# Shaping a minibinder for a PqqD family protein

The site on this bacterial PqqD family protein poses a mixed chemical problem. Its helices offer greasy side chains that shed water readily, but among them lie arginines and a strand whose polar groups need partners if they are buried. Our 93-residue minibinder has to accommodate both.

Target sequence: MVGLIKKEFERRKGLSPDILRRARPVRNPVVESEAIENGVVLRAPLDSQPRPWLAKLARKMKLPETRTFELEAVGATVWELCDGKRTFGGIADELRKRYKMNRLEAEASLTAFLQTLTQRRLITMLLPKEEKKR

Starting binder: NHVKASDPVDALLAIEEVIMAAEAAGLPGVPITLDIEFRGKIYTAKMEYVSKTGKWYIRLPFEGRIYYLVRKDGDMSLATEEEKEIAKRLLNN

Co-folded model of the target and the binder:
Amino acid sequence: MVGLIKKEFERRKGLSPDILRRARPVRNPVVESEAIENGVVLRAPLDSQPRPWLAKLARKMKLPETRTFELEAVGATVWELCDGKRTFGGIADELRKRYKMNRLEAEASLTAFLQTLTQRRLITMLLPKEEKKR
Amino acid sequence: NHVKASDPVDALLAIEEVIMAAEAAGLPGVPITLDIEFRGKIYTAKMEYVSKTGKWYIRLPFEGRIYYLVRKDGDMSLATEEEKEIAKRLLNN
Repeated sequence: MVGLIKKEFERRKGLSPDILRRARPVRNPVVESEAIENGVVLRAPLDSQPRPWLAKLARKMKLPETRTFELEAVGATVWELCDGKRTFGGIADELRKRYKMNRLEAEASLTAFLQTLTQRRLITMLLPKEEKKR
Repeated sequence: NHVKASDPVDALLAIEEVIMAAEAAGLPGVPITLDIEFRGKIYTAKMEYVSKTGKWYIRLPFEGRIYYLVRKDGDMSLATEEEKEIAKRLLNN
């Protein structure tokens, strides 16, 4: 599972470092969250997931029409910081401060984690717009 | 092939993952099995590609029922009655 997700993400022509650093991750509003002792549980409607066949098939099989993801404490912190206002850099700085990570650790971990959340359609990366000449 | 599922939908996604891996590896021409562990029970899914129809046929026993599914062109759905007949001939023990 993880290897296929990483491979698919790489094939989507990864964002340039400058664009990624200025991007603002935002939680998908259809995802429900529930705090737990050391983390958060996310529940996403299958309609919001990347497989268009999944919700229809689950319904016909009478399976739950949600998918659950459990995030541990650091992931729950990142999830809360994905407010559409903070940039990647701002989130990385907060992780460094809160968890005593060096910059390389924070940025690498955050990159991998946000890629996973994006692949699963739990967040959207708001990209900076091109400046227009007048 | 063995996977632990956290929710029932994970079973469907695990089947897709195995199929995609087999497609990347060159389609083995024999049935593939996948053991799915869910809530302490093991369910053995079987799947086979048939080049004549261009479809994967899937038999998934799960929580007291047997589901027959097909996959073609990146879609996965319940088998029609005709597709179920094919899956039974290919995949029933």

Every structure and binding effect here is computed, and none is measured. Each step substitutes binder residues in the running best, which changes only when a variant beats it.

## Step 1: Glu16 to Leu, Tyr67 to Asp, Leu69 to Asp, Leu78 to Phe

Problem: How do these substitutions affect complex formation?

Solution: It is predicted to be strongly disfavoured, with no reliable pose. The binder gives up its salt bridge to target Arg51 and places acids where it touched target Leu57 and Met61. Either could be costly.

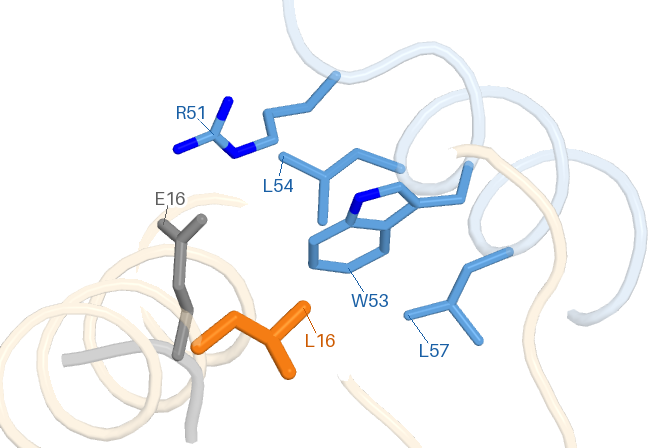
Glu16 to Leu near target Arg51 and Trp53, with the old side chain gray, the new orange and the target blue. Only one of the repeated predictions is pictured each time, with dashes for its possible hydrogen bonds; only those that persist from model to model count as bonds in the text.

## Step 2: Leu12 to His, Leu60 to His

Problem: Does this pair sacrifice binding strength?

Solution: Yes, predicted strength falls. Binder Leu12 nestles among target Trp53, Leu54, Leu57, Met61 and Leu63, while histidine keeps only Leu57 and Met61. A polar ring probably suits this oily patch poorly, though binder position 60 also loses a faint contact.

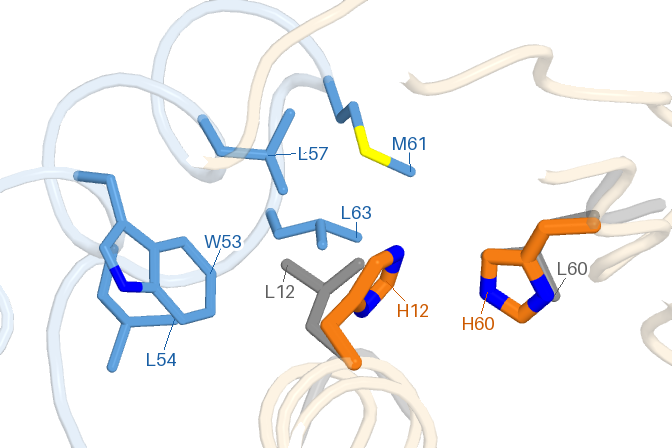
Leu12 to His and Leu60 to His, with target Leu57 and Met61.

## Step 3: Asp10 to Ser, Phe62 to Tyr

Problem: Might this variant bind more poorly?

Solution: No, binding should be similar. Binder Ser10 drops the salt bridge to target Arg67, while binder Tyr62 leans more firmly on target Leu63. The effects may cancel, or both be small.

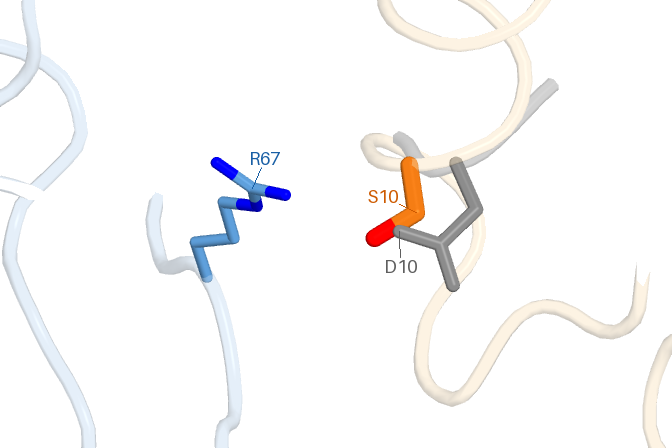
Asp10 to Ser beside target Arg67.

## Step 4: Ala11 to Ile, Glu16 to Asp

Problem: Is this pair an upgrade?

Solution: Yes, a predicted upgrade, and it becomes the running best. The shorter acid still pairs with target Arg51 and touches target Trp53, perhaps with less flexibility to surrender. Binder Ile11 makes no lasting target contact, and neither substitution can claim sole credit.

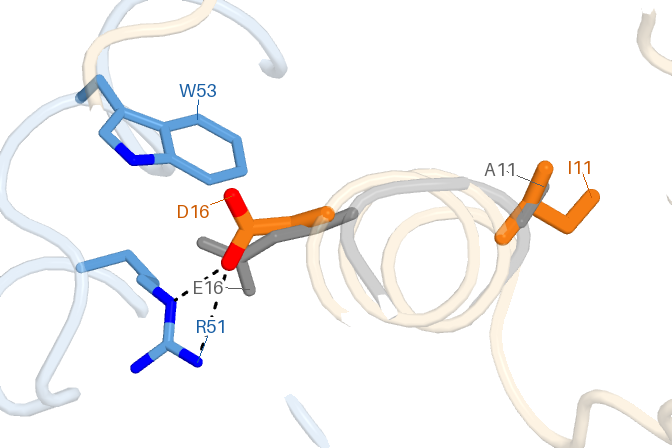
Glu16 to Asp and Ala11 to Ile, with target Arg51 and Trp53.

## Step 5: Leu12 to Val, Leu13 to Arg, Leu69 to Val, Met76 to Asn

Problem: Does the binder now bind more or less avidly?

Solution: Much less avidly, the prediction suggests, and no dependable pose emerges. Side chains facing target Trp53, Leu54 and Leu57 shrink or turn polar, and the new arginine may repel target Arg67.

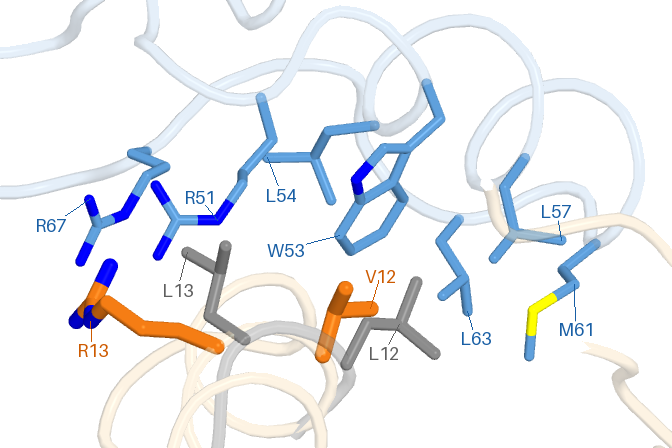
Leu12 to Val and Leu13 to Arg, laid onto the earlier pose near target Leu54, Leu57 and Arg67.

## Step 6: Leu12 to Ala, Leu13 to Val, Tyr67 to Phe, Met76 to Leu

Problem: Any binding penalty here?

Solution: None is predicted, and no bonus either. Binder Ala12 only grazes the target, but binder Val13, Phe67 and Leu76 keep contact with target Leu54, Met61 and Trp53, respectively. Binder Glu17 also gains a salt bridge to target Arg51, possibly offsetting the lost bulk.

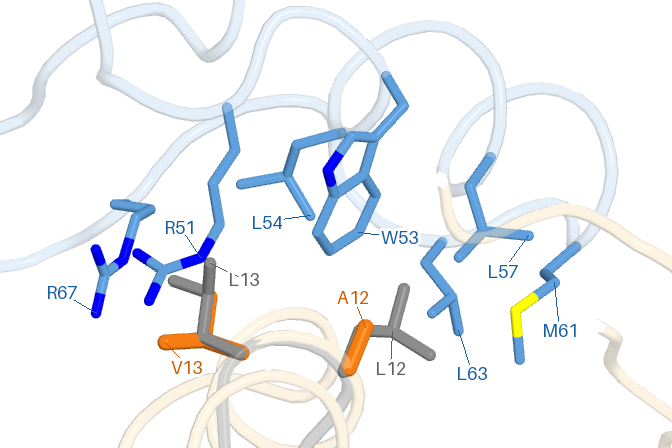
Leu12 to Ala and Leu13 to Val near target Arg51, Leu54 and Leu57.

## Step 7: Asp7 to Ser, Leu13 to Asn, Tyr67 to Ala, Leu78 to Ile

Problem: What happens to complex formation?

Solution: It is predicted to suffer greatly, leaving no credible pose. The substitutions disturb hydrogen bonds to target Thr68 and nonpolar cover for target Leu54 and Met61 together, so blame cannot be assigned.

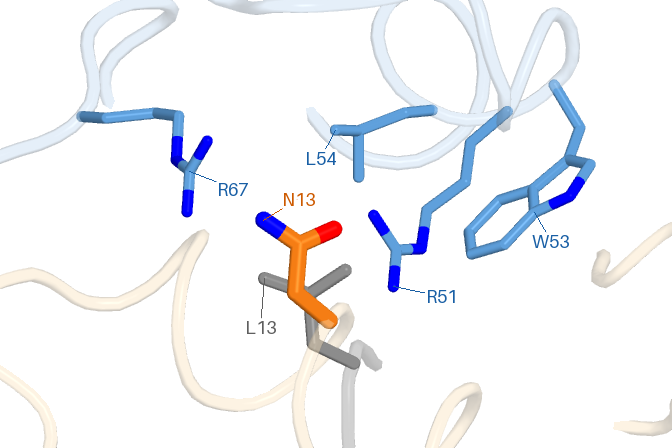
Leu13 to Asn near target Leu54 and Arg67.

## Step 8: Leu12 to Met, Asp16 to Glu

Problem: Is binding strength sacrificed?

Solution: Yes, in the model. Binder Met12 trades target Leu54 for Trp53, and binder Pro8 leaves target Pro64. Binder Glu16 retains the bridge to target Arg51, so the loss may reflect fit more than charge.

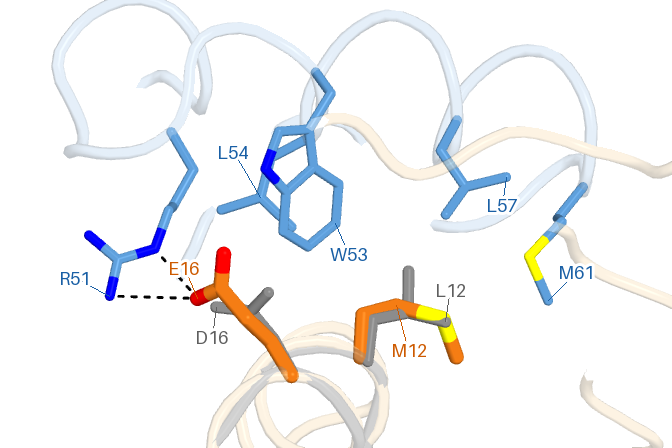
Leu12 to Met and Asp16 to Glu near target Arg51 and Trp53, with the old binder laid onto the new pose.

## Step 9: Asp7 to Glu, Gly29 to Asp, Ile32 to Leu, Ile86 to Glu

Problem: Should we expect poorer binding?

Solution: No, predicted binding is about the same. Binder Glu7 reproduces aspartate's hydrogen bonds to target Thr68, suggesting either acid serves. The other positions make no stable target contact.

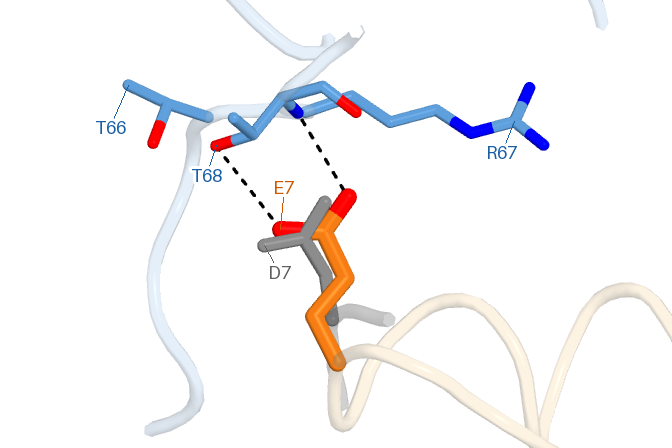
Asp7 to Glu beside target Arg67 and Thr68.

## Step 10: Leu13 to Val, Leu78 to Ala

Problem: Do these amount to an upgrade?

Solution: No, more of a predicted sidegrade. Binder Val13 swaps target Leu54 for Arg51, and binder Ala78 releases target Leu57. Compensation may come from binder Leu69 settling on that leucine and binder Glu17 pairing with target Arg51.

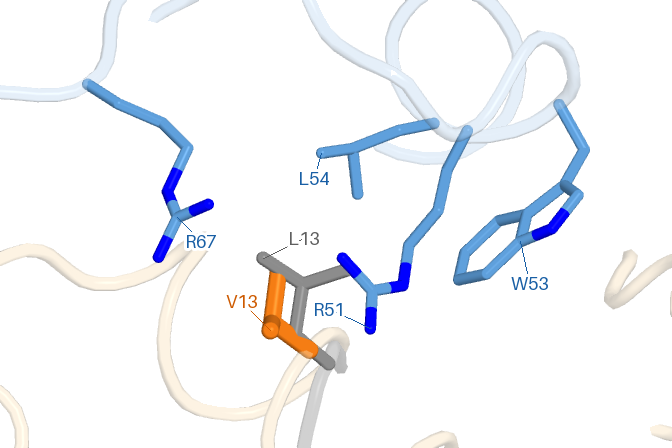
Leu13 to Val near target Arg51, Leu54 and Arg67.

## Step 11: Asp10 to Ser, Leu13 to Trp

Problem: Is binding more or less avid?

Solution: Less avid, by prediction. Tryptophan reaches target Pro50 and Arg51, but binder Asp7 loses a hydrogen bond to target Thr68, and serine offers target Arg67 only a hydrogen bond. Since step 3 tolerates that serine, the bulky ring is the likelier culprit.

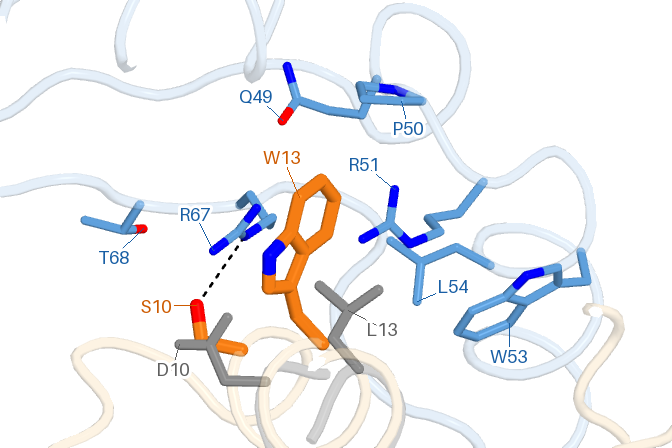
Leu13 to Trp and Asp10 to Ser near target Pro50, Arg51 and Arg67.

## Step 12: Val9 to Met, Asp10 to Lys

Problem: Does this pair carry a binding penalty?

Solution: Yes, a large predicted one. Methionine extends to target Leu54 and Ala58, but lysine cannot pair with target Arg67, and binder Asp7 loses contacts with target Arg67 and Thr68. Charge repulsion or crowding could be responsible.

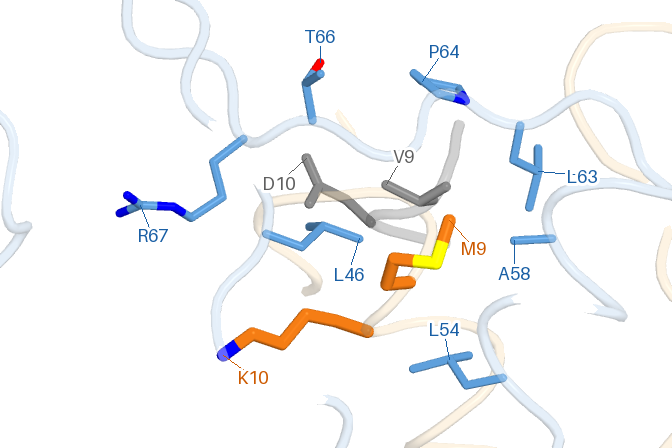
Val9 to Met and Asp10 to Lys near target Leu46, Ala58 and Arg67.

## Step 13: Asp10 to Glu, Leu27 to Pro, Leu34 to Asp, Thr80 to Asp

Problem: How does complex formation respond?

Solution: It is predicted to be favoured, and all these substitutions enter the running best. The longer Glu10 bridges target Arg120 as well as Arg67, while binder Val3 settles against target Phe69, Leu71 and Phe113. The other substitutions lack steady target contacts but may contribute indirectly.

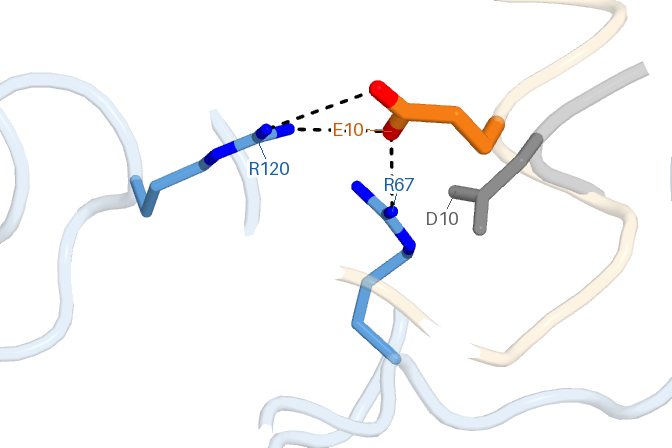
Asp10 to Glu with target Arg67 and Arg120.

## Step 14: Val3 to Ala, Ala5 to Ile, Pro8 to Ala, Leu13 to Tyr

Problem: Does this set cost binding strength?

Solution: Yes, computed strength drops. Tyrosine adds a hydrogen bond to target Pro50's backbone, but binder Ala3 loses target Phe113 and binder Ala8 leaves target Pro64. Salt bridges to target Arg67 and Arg120 also go, suggesting a loosened N-terminal segment.

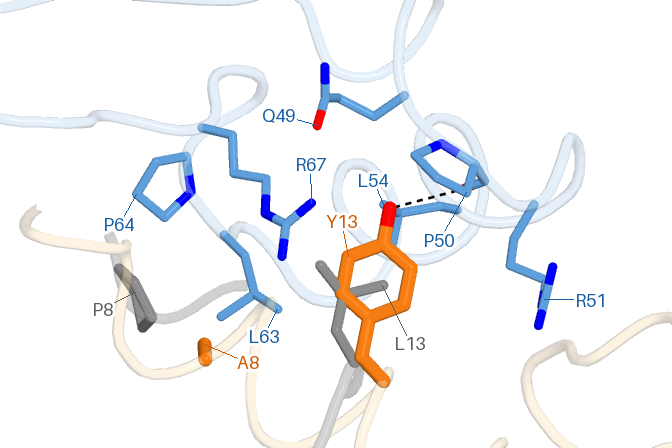
Leu13 to Tyr and Pro8 to Ala near target Pro50, Leu63 and Pro64.

## Step 15: Ala5 to Leu, Asp7 to Ser

Problem: Might this variant bind less well?

Solution: Yes, poorer binding is expected. Binder Leu5 touches target Phe69 as alanine does. Serine bonds to target Thr66's backbone but forfeits the Arg67 salt bridge and Thr68 backbone bond, probably a poor exchange.

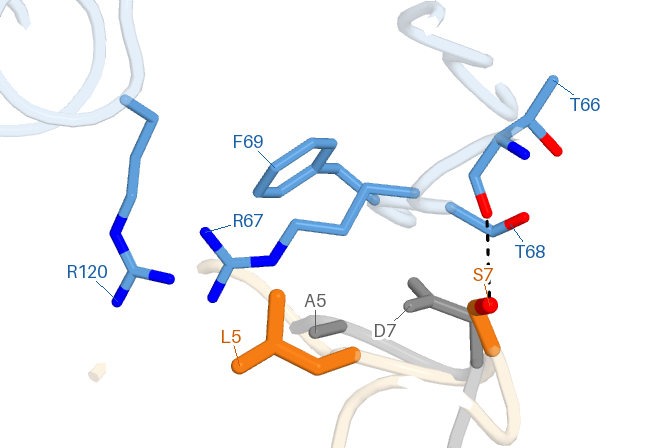
Asp7 to Ser and Ala5 to Leu along target Thr66, Arg67, Thr68 and Phe69.

## Step 16: Asp16 to Leu, Phe62 to Leu

Problem: Is this an upgrade?

Solution: No, a steep predicted downgrade, without a trustworthy pose. As in step 1, leucine cannot pair with target Arg51. That recurrence implicates the missing acid, although the binder also loses the ring against target Leu63.

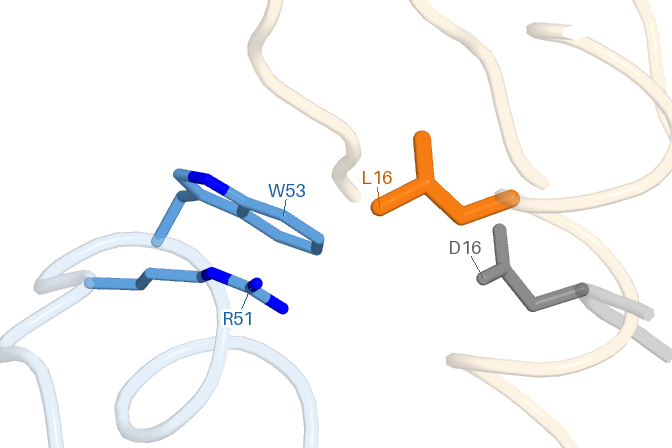
Asp16 to Leu near target Arg51 and Trp53.

## Step 17: Pro8 to Leu, Glu10 to Thr

Problem: Does this variant bind more or less avidly?

Solution: Far less avidly, according to the model. Leucine trades target Pro64 for Met61 and Leu63, and threonine forfeits the bridges to target Arg67 and Arg120. The pose shifts and binder Val3 leaves its hydrophobic patch, suggesting these positions help align the binder.

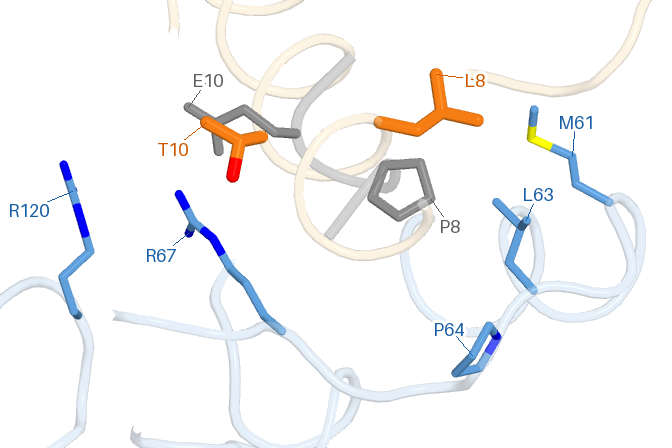
Pro8 to Leu and Glu10 to Thr near target Pro64, Arg67 and Arg120.

## Step 18: Asn1 to Val, Leu69 to Arg

Problem: Any binding penalty from this pair?

Solution: Yes, a heavy one is predicted, and the pose becomes uncertain. Both original residues only brush the target, so contacts explain little. Arginine may be unwelcome near target Leu57 and Met61, or may disturb the binder's fold.

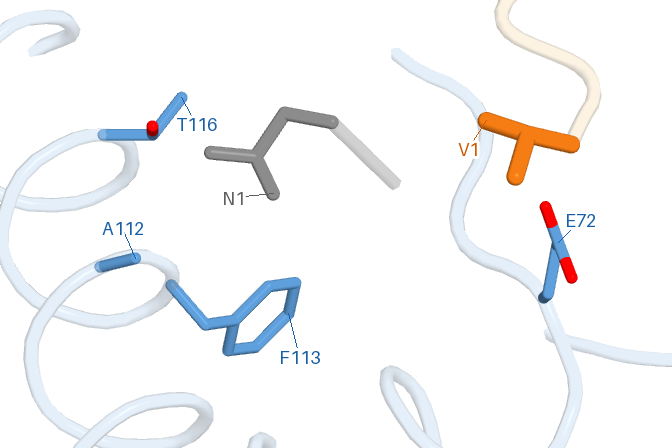
Asn1 to Val, laid onto the earlier pose near target Glu72 and Phe113.

## What this target wants

The best design comes from step 13 and retains the substitutions of step 4. It is predicted to bind far better than the start, with a confidently modelled interface.

Final binder: NHVKASDPVEILLAIDEVIMAAEAAGPPGVPITDDIEFRGKIYTAKMEYVSKTGKWYIRLPFEGRIYYLVRKDGDMSLADEEEKEIAKRLLNN

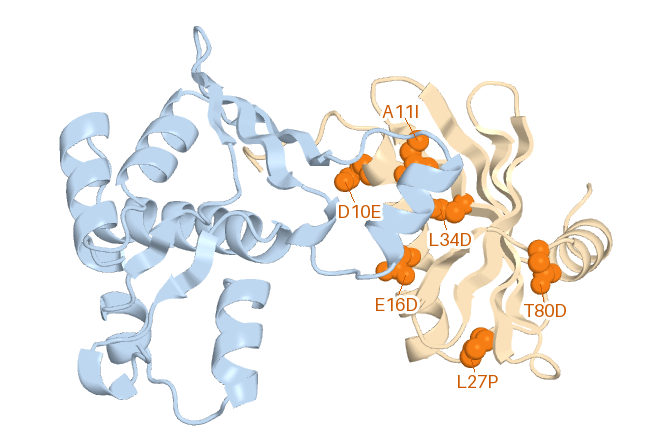
The final complex, with the target pale blue, the binder pale orange and side chains differing from the start as orange spheres.

The predictions favour acids facing the target's arginines: binder Asp7 at Arg67, Glu10 between Arg67 and Arg120, and Asp16 at Arg51. They also favour an N-terminal segment lying along the target's strand, with backbone bonds from binder Lys4 and Ser6, Val3 against target Phe69 and Phe113, and Pro8 against target Pro64.

Modest nonpolar side chains at binder positions 9, 12 and 13 cover target Leu54 and its neighbours, while binder Tyr67, Met76 and Leu78 cover target Met61, Trp53 and Leu57. Some trimming is tolerated. Though always tested alongside other substitutions, the features to avoid appear to be large rings or polar groups at binder position 13, charge at 69, serine at 7, lysine at 10 and leucine at 16.